Designing a minibinder against a Bacillaceae adenylate kinase

A surface that mixes greasy side chains with charged groups and exposed loop backbone poses a chemical problem: a binder must cover the nonpolar parts without leaving polar groups buried and unpaired. The target here, an adenylate kinase family enzyme from Bacillaceae, presents such a surface to a helical minibinder of 78 residues. All structures and binding outcomes are computed, and none are measured.

The target sequence is: MNRIMVMGASAGAGKSTFAKKLGEILDYEVYHLDALFWKPGWIEASLDEFRTSQEKIALTSRWIIEGNYSNSHDIRVAQADTIIYIHAPRLLCLYRVLKRWITHIGKTRSDMGKGCNEKMEWSFLTFIWTTYYPRKEKMKKRFEEIQQTSPEKKIILLQNKSEIANFLHELQTNHTNL

The starting binder, and the first running best, is: MEDLLKLLFGKDFPEKVREMIKRLGDPEEGVKRMIKYLRRNYPDDKFVQDAVDIVETEDDPNEKIQFLQVIMSALGLS

Structure prediction before any mutation:
Amino acid sequence: MNRIMVMGASAGAGKSTFAKKLGEILDYEVYHLDALFWKPGWIEASLDEFRTSQEKIALTSRWIIEGNYSNSHDIRVAQADTIIYIHAPRLLCLYRVLKRWITHIGKTRSDMGKGCNEKMEWSFLTFIWTTYYPRKEKMKKRFEEIQQTSPEKKIILLQNKSEIANFLHELQTNHTNL
Amino acid sequence: MEDLLKLLFGKDFPEKVREMIKRLGDPEEGVKRMIKYLRRNYPDDKFVQDAVDIVETEDDPNEKIQFLQVIMSALGLS
Repeated sequence: MNRIMVMGASAGAGKSTFAKKLGEILDYEVYHLDALFWKPGWIEASLDEFRTSQEKIALTSRWIIEGNYSNSHDIRVAQADTIIYIHAPRLLCLYRVLKRWITHIGKTRSDMGKGCNEKMEWSFLTFIWTTYYPRKEKMKKRFEEIQQTSPEKKIILLQNKSEIANFLHELQTNHTNL
Repeated sequence: MEDLLKLLFGKDFPEKVREMIKRLGDPEEGVKRMIKYLRRNYPDDKFVQDAVDIVETEDDPNEKIQFLQVIMSALGLS
């Protein structure tokens, strides 16, 4: 593993923490896409600047790039030899939350006089349901296509905290012995 | 809202956002710039614009950034 993409199912999937640990074990430079996209003062990079910065990094021999940023995914995939995808451990909880939320809204609550806050929670859940799940399936299909067209690339799916811990432990043990 | 975000994205999500604010600066400026980005780049996306409209009704800029970061993540910009 020389040029490694670290991706995740959600913003809180632990991508950044995993990438930092991986970089410490391998002694590789770690690049966080949020740090390339957002500069101090909350200044966003243009798409051209963002893609160009990644192209320069991706052409180097050894790197870890952490982040999803789908508007430049092609640049990283072209040069990566390994893609590590971290699943969100809360996917079942998301289903349970949405189901519970839908059944709750079907009931009138007189103590819920703050319609604005309830509207915000509804809009948020609707947004997550309509955008997050289709993106998950699209990402799964994208990984299948990459593996079909470039079978030499390693695709590693880490489903839970135990698999993450075992992966890092085995890598650290092998790296230390070498 | 914070409890929902912790449930969906993990307990570390609010801390990750706080670290982002430390690196990037004033959270009120962050809200303005993230909203400007979403309005400029997704002008015809009803779900994004409705979500941004809702964020603008919040008072706490730190909570606004958490919700805006969720919107960014759902758009594949995280």

In the starting model, binder helices 2 and 3 gather around target W38 and W42. Helices 1, 4 and 5 meet a helical surface that includes target M120, F124, F127 and I128, while the binder's tail lies against target Y69 and S70.

In trial 1, our model suggests that R33V greatly hinders recognition of the target. Binder R33, in helix 3, rests against target W42, and with valine there the binder can no longer be placed reliably. Arginine can lay a long chain and a flat charged group against an aromatic ring, which short, branched valine probably cannot reach. Valine is also less comfortable in a helix. R33 stays.

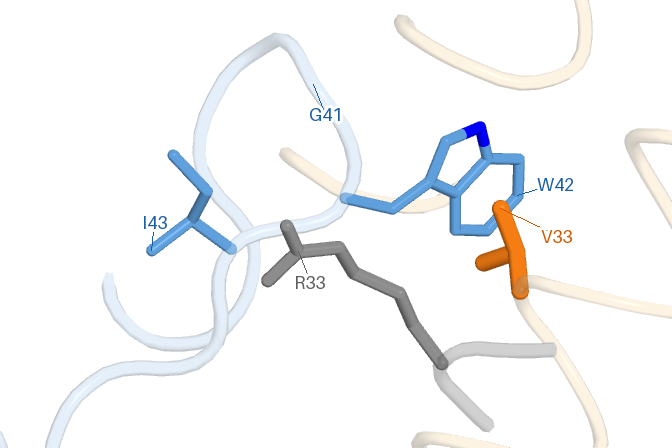
R33V is laid onto the earlier design's pose, with the old side chain gray, the new one orange and target G41, W42 and I43 blue. Only one of the repeated predictions is pictured each time, with dashes for its possible hydrogen bonds; a bond that most other predictions lack is treated as absent in the text.

In trial 2, the modeled complex suggests that L24Y greatly loosens binding compared with the running best. Binder L24, in helix 2, sits against target W38, K39 and W42 and shares a backbone hydrogen bond with G41. Tyrosine keeps these contacts and adds hydrogen bonds to the target backbone at D34 and W42. However, binder I21 loses target W42, and binder R23 loses target A35 and W38. The larger ring seems to displace its neighbors, and L24 is retained.

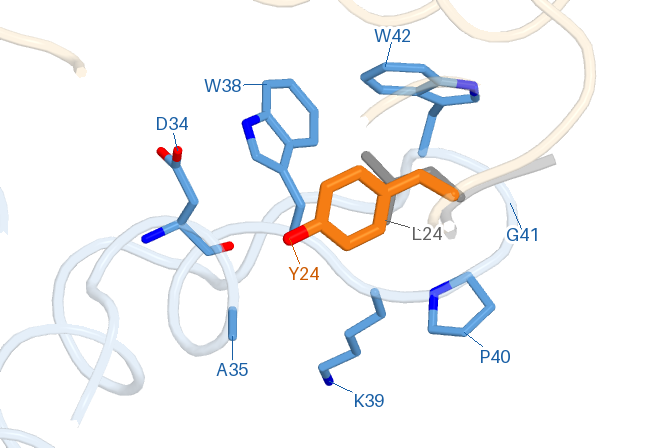
L24Y is shown with target D34, A35, W38 and W42.

In trial 3, introducing A51R into the binder increases its predicted affinity. Alanine at this helix 4 position makes no lasting contact, whereas arginine hydrogen-bonds to target S123 and lies against F124 and F127. Binder V55 and I71 also gain contact with target F124, and binder L4 with target E121. Arginine plausibly suits this mixed patch because its stem can cover rings while its tip finds a polar partner. A51R joins the running best.

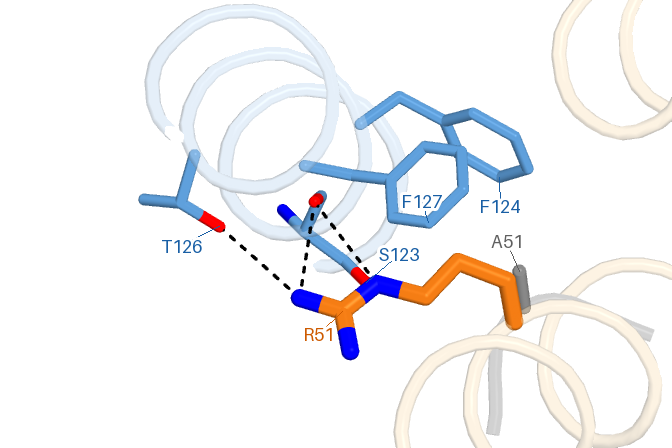
A51R is shown with target S123, F124, T126 and F127.

In trial 4, the model says E29I leaves the interface about as strong as before. Binder E29, in helix 3, only grazes target G41 and W42, while isoleucine settles against W42. Extra nonpolar contact at this edge apparently adds little, so E29 stays.

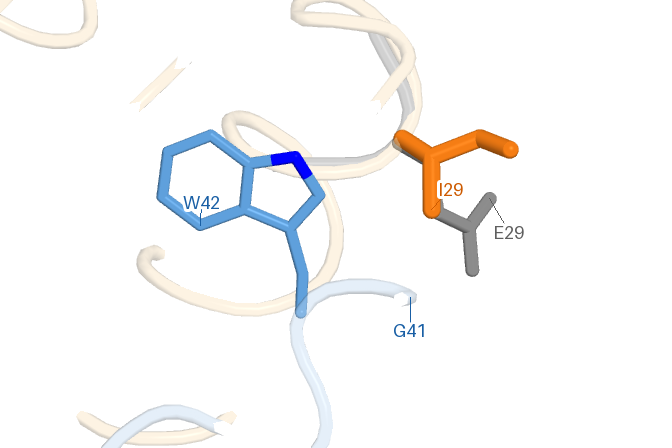
E29I is shown with target G41 and W42.

In trial 5, if the binder undergoes R51S, its complex is expected to form less readily. Serine gives up the hydrogen bond to target S123 and the contacts with F124 and F127. Binder F13, V55 and E58 also lose target G12, F124 and M120, respectively. Serine can donate a hydrogen bond, but it is probably too short to deliver one here. R51 stays.

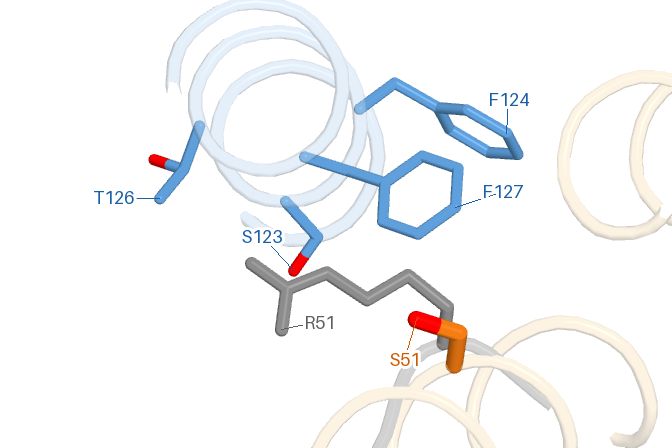
R51S is shown with target S123, F124, T126 and F127.

Trial 6 is Q66M, and the predicted effect on binding is negligible. Neither side chain at this helix 5 position holds a contact with the target. Shifts elsewhere, including new hydrogen bonds from the backbone of binder F9 to target S10 and G12, bring no net benefit. Q66 is retained.

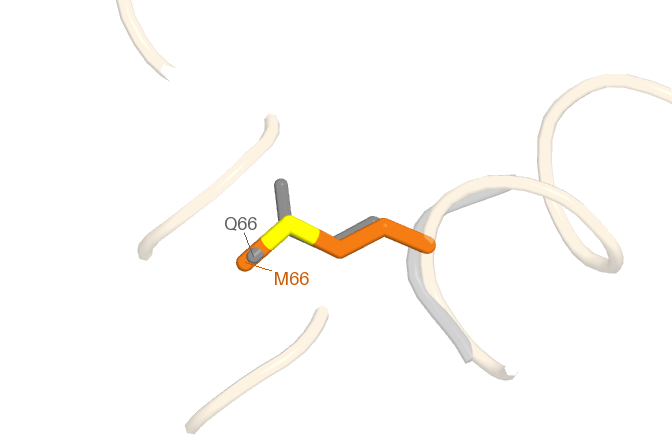
Q66M is shown with no target residue close enough to draw.

In trial 7, our model suggests that E58L has little effect on recognition. Glutamate and leucine in this binder loop both touch target M120, and the variant adds a contact between binder E29 and target W42. The carbon stem of glutamate may already supply what the methionine needs, and E58 stays.

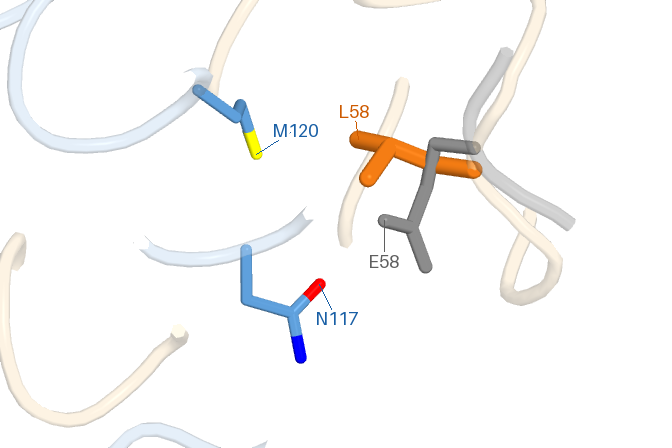
E58L is shown with target N117 and M120.

In trial 8, the modeled complex suggests that M34Q leaves binding essentially unchanged. Glutamine in binder helix 3 lies against target W38 and W42 just as methionine does. The two are similar in length, so filling the space may matter more here than being strictly nonpolar. The running best keeps M34.

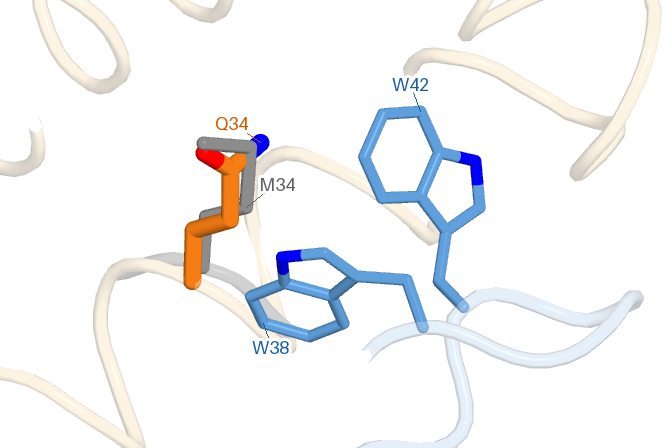
M34Q is shown with target W38 and W42.

In trial 9, introducing A74I leaves predicted affinity about the same. Binder A74, in helix 5, touches target F127 and T131, and its backbone hydrogen-bonds to target R135. Isoleucine extends the packing to target I128 and R135 but lacks that hydrogen bond. The gain and loss may cancel, and A74 stays.

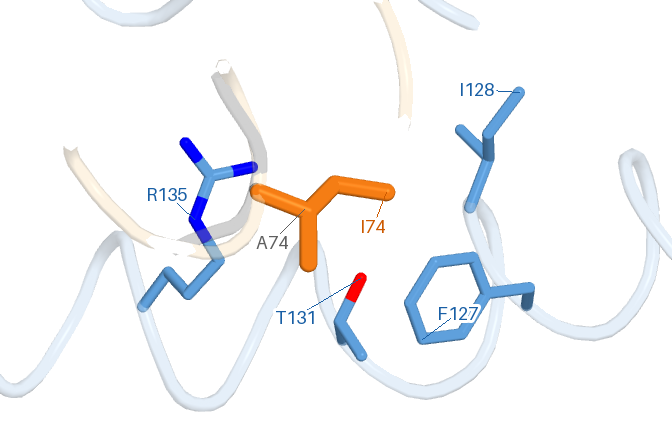
A74I is shown with target F127, I128, T131 and R135.

In trial 10, the model says L8F neither strengthens nor weakens the interface appreciably. In binder helix 1, phenylalanine keeps leucine's contact with target L94 and exchanges target L125 for I128. This looks like an even trade of nonpolar contacts, and L8 is retained.

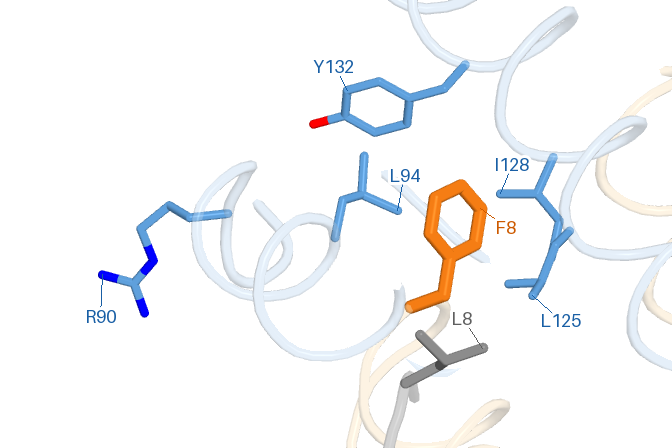
L8F is shown with target L94, L125 and I128.

In trial 11, if the binder undergoes G76A, its complex is expected to form about as readily. This tail position pairs its backbone with that of target Y69 and S70 in both versions. Those hydrogen bonds need no side chain, and the added methyl group appears to be tolerated. G76 stays.

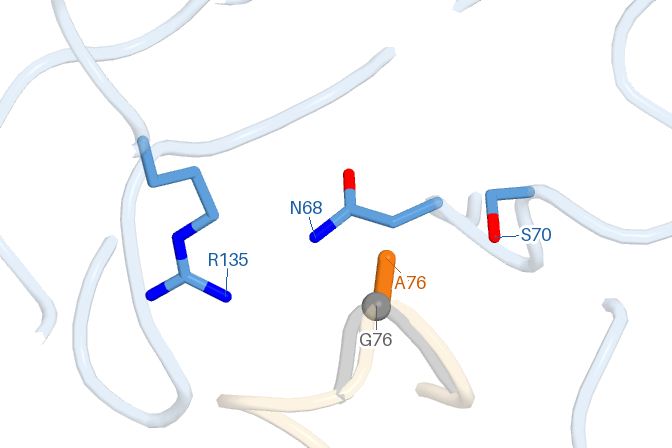
G76A is shown with target N68, S70 and R135.

Trial 12 is R51Y, and the predicted effect on binding is strongly unfavorable. Tyrosine still touches target F124 but loses F127 and the hydrogen bond to S123. Binder V55, E58 and V70 also lose contacts, although L8 and F9 gain some. An aromatic patch does not automatically welcome another ring: rigid tyrosine probably cannot follow the path that arginine takes. R51 stays.

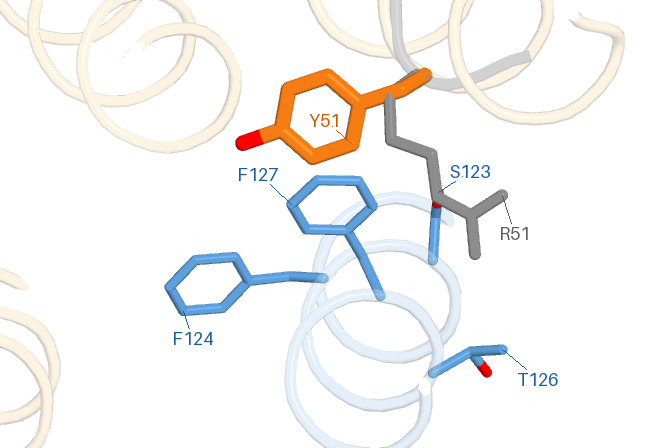
R51Y is shown with target S123, F124, T126 and F127.

In trial 13, our model suggests that R51K hardly affects recognition. Lysine loses target F124 but preserves both the hydrogen bond to S123 and the contact with F127, which alanine, serine and tyrosine all lack. The likely requirement is a long, flexible chain ending in a hydrogen-bond donor. With no gain from lysine, the running best keeps R51.

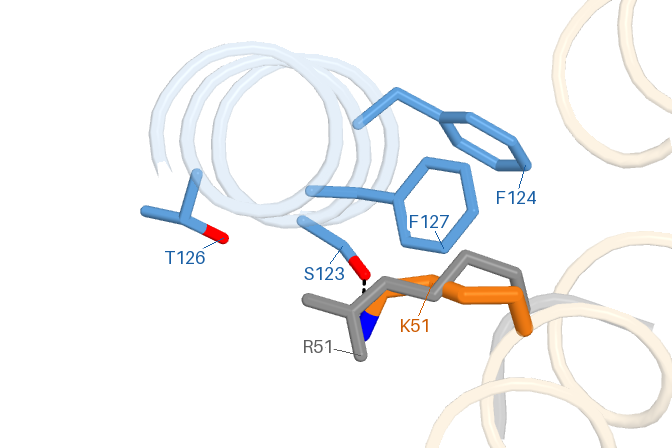
R51K is shown with target S123, F124, T126 and F127.

In trial 14, the modeled complex suggests that L24Y, now in the presence of R51, greatly loosens binding. Tyrosine hydrogen-bonds to the target backbone at D34 and A35 but loses leucine's contact with P40. Binder M20, I21 and R23 lose their packing against target W38, W42 and A35, respectively. As in trial 2, new hydrogen bonds apparently cannot repay a poorer fit along helix 2. L24 stays.

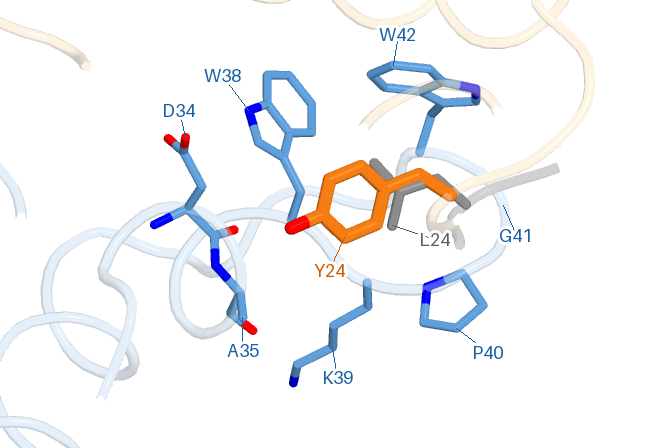
L24Y is shown with target D34, A35, W38, P40 and W42.

In trial 15, introducing F67I leaves predicted affinity roughly unchanged. Binder F67, in helix 5, touches target M120 and F124, while isoleucine holds neither. Binder V55 and I71 also lose target F124, and binder E58 loses target M120. The contacts do not explain why this costs so little, though the result hints that the same V55 and E58 losses were not the main trouble with R51S or R51Y. F67 is retained.

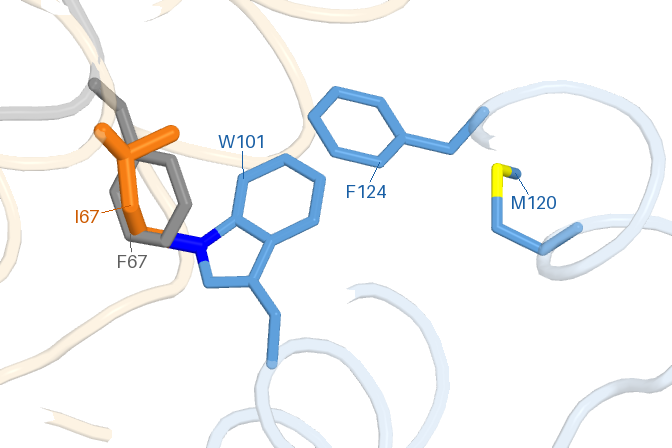
F67I is shown with target W101, M120 and F124.

In trial 16, the model says S73M leaves the strength of the interface intact. Binder S73, in helix 5, touches target A11 and hydrogen-bonds to its backbone. Methionine gives up that bond and lies against both target S10 and A11, while the binder's tail gains contacts with target S70 and N71. These changes may offset each other, and S73 stays.

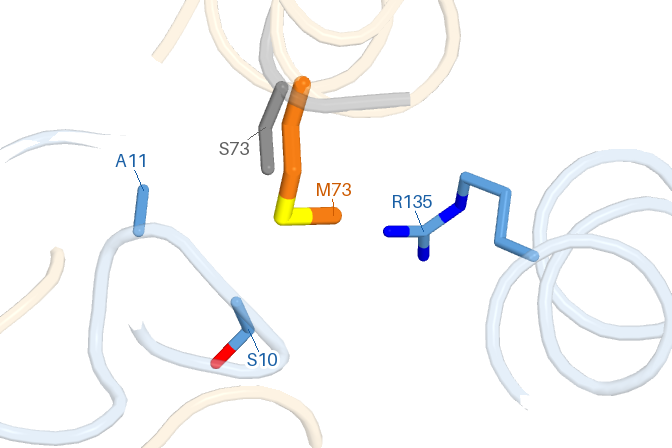
S73M is shown with target S10, A11 and R135.

In trial 17, if the binder undergoes L4F, its complex is expected to form more readily. In the running best, L4 of helix 1 touches target E121. Phenylalanine keeps that contact and also reaches target V97, while binder L7 gains target R100 and binder S78 loses target A11. The broader ring plausibly spans this part of the target's helical surface better than leucine does. L4F is carried forward.

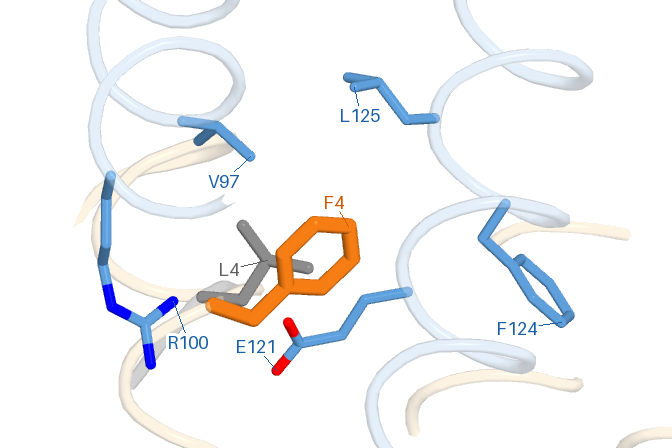
L4F is shown with target V97, R100 and E121.

The best design overall is L4F/A51R, which has a confidently modeled interface and is predicted to be far better than the start. Its sequence is: MEDFLKLLFGKDFPEKVREMIKRLGDPEEGVKRMIKYLRRNYPDDKFVQDRVDIVETEDDPNEKIQFLQVIMSALGLS

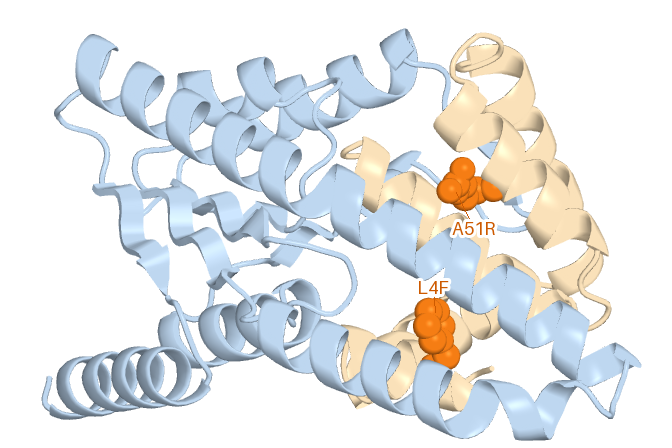
The final complex is shown with the target pale blue, the binder pale orange and the L4F/A51R side chains as orange spheres.

The predictions favor a binder that holds two aromatic patches on this target. At target W38 and W42, they favor leucine at binder position 24 and the long side chain of arginine at 33. At target S123, F124 and F127, they favor a long, flexible hydrogen-bond donor at binder position 51, either arginine or lysine. Phenylalanine at binder position 4 extends this second patch toward target V97.

The predictions argue against tyrosine at binder position 24, valine at 33, and either short side chains or tyrosine at 51. Binder positions 8, 29, 34, 58, 66, 67, 73, 74 and 76 each tolerate the one substitution tried, without gaining from it. Added bulk or hydrogen bonds alone do not secure better predicted binding, which seems to depend on a side chain reaching its partners while leaving its neighbors seated.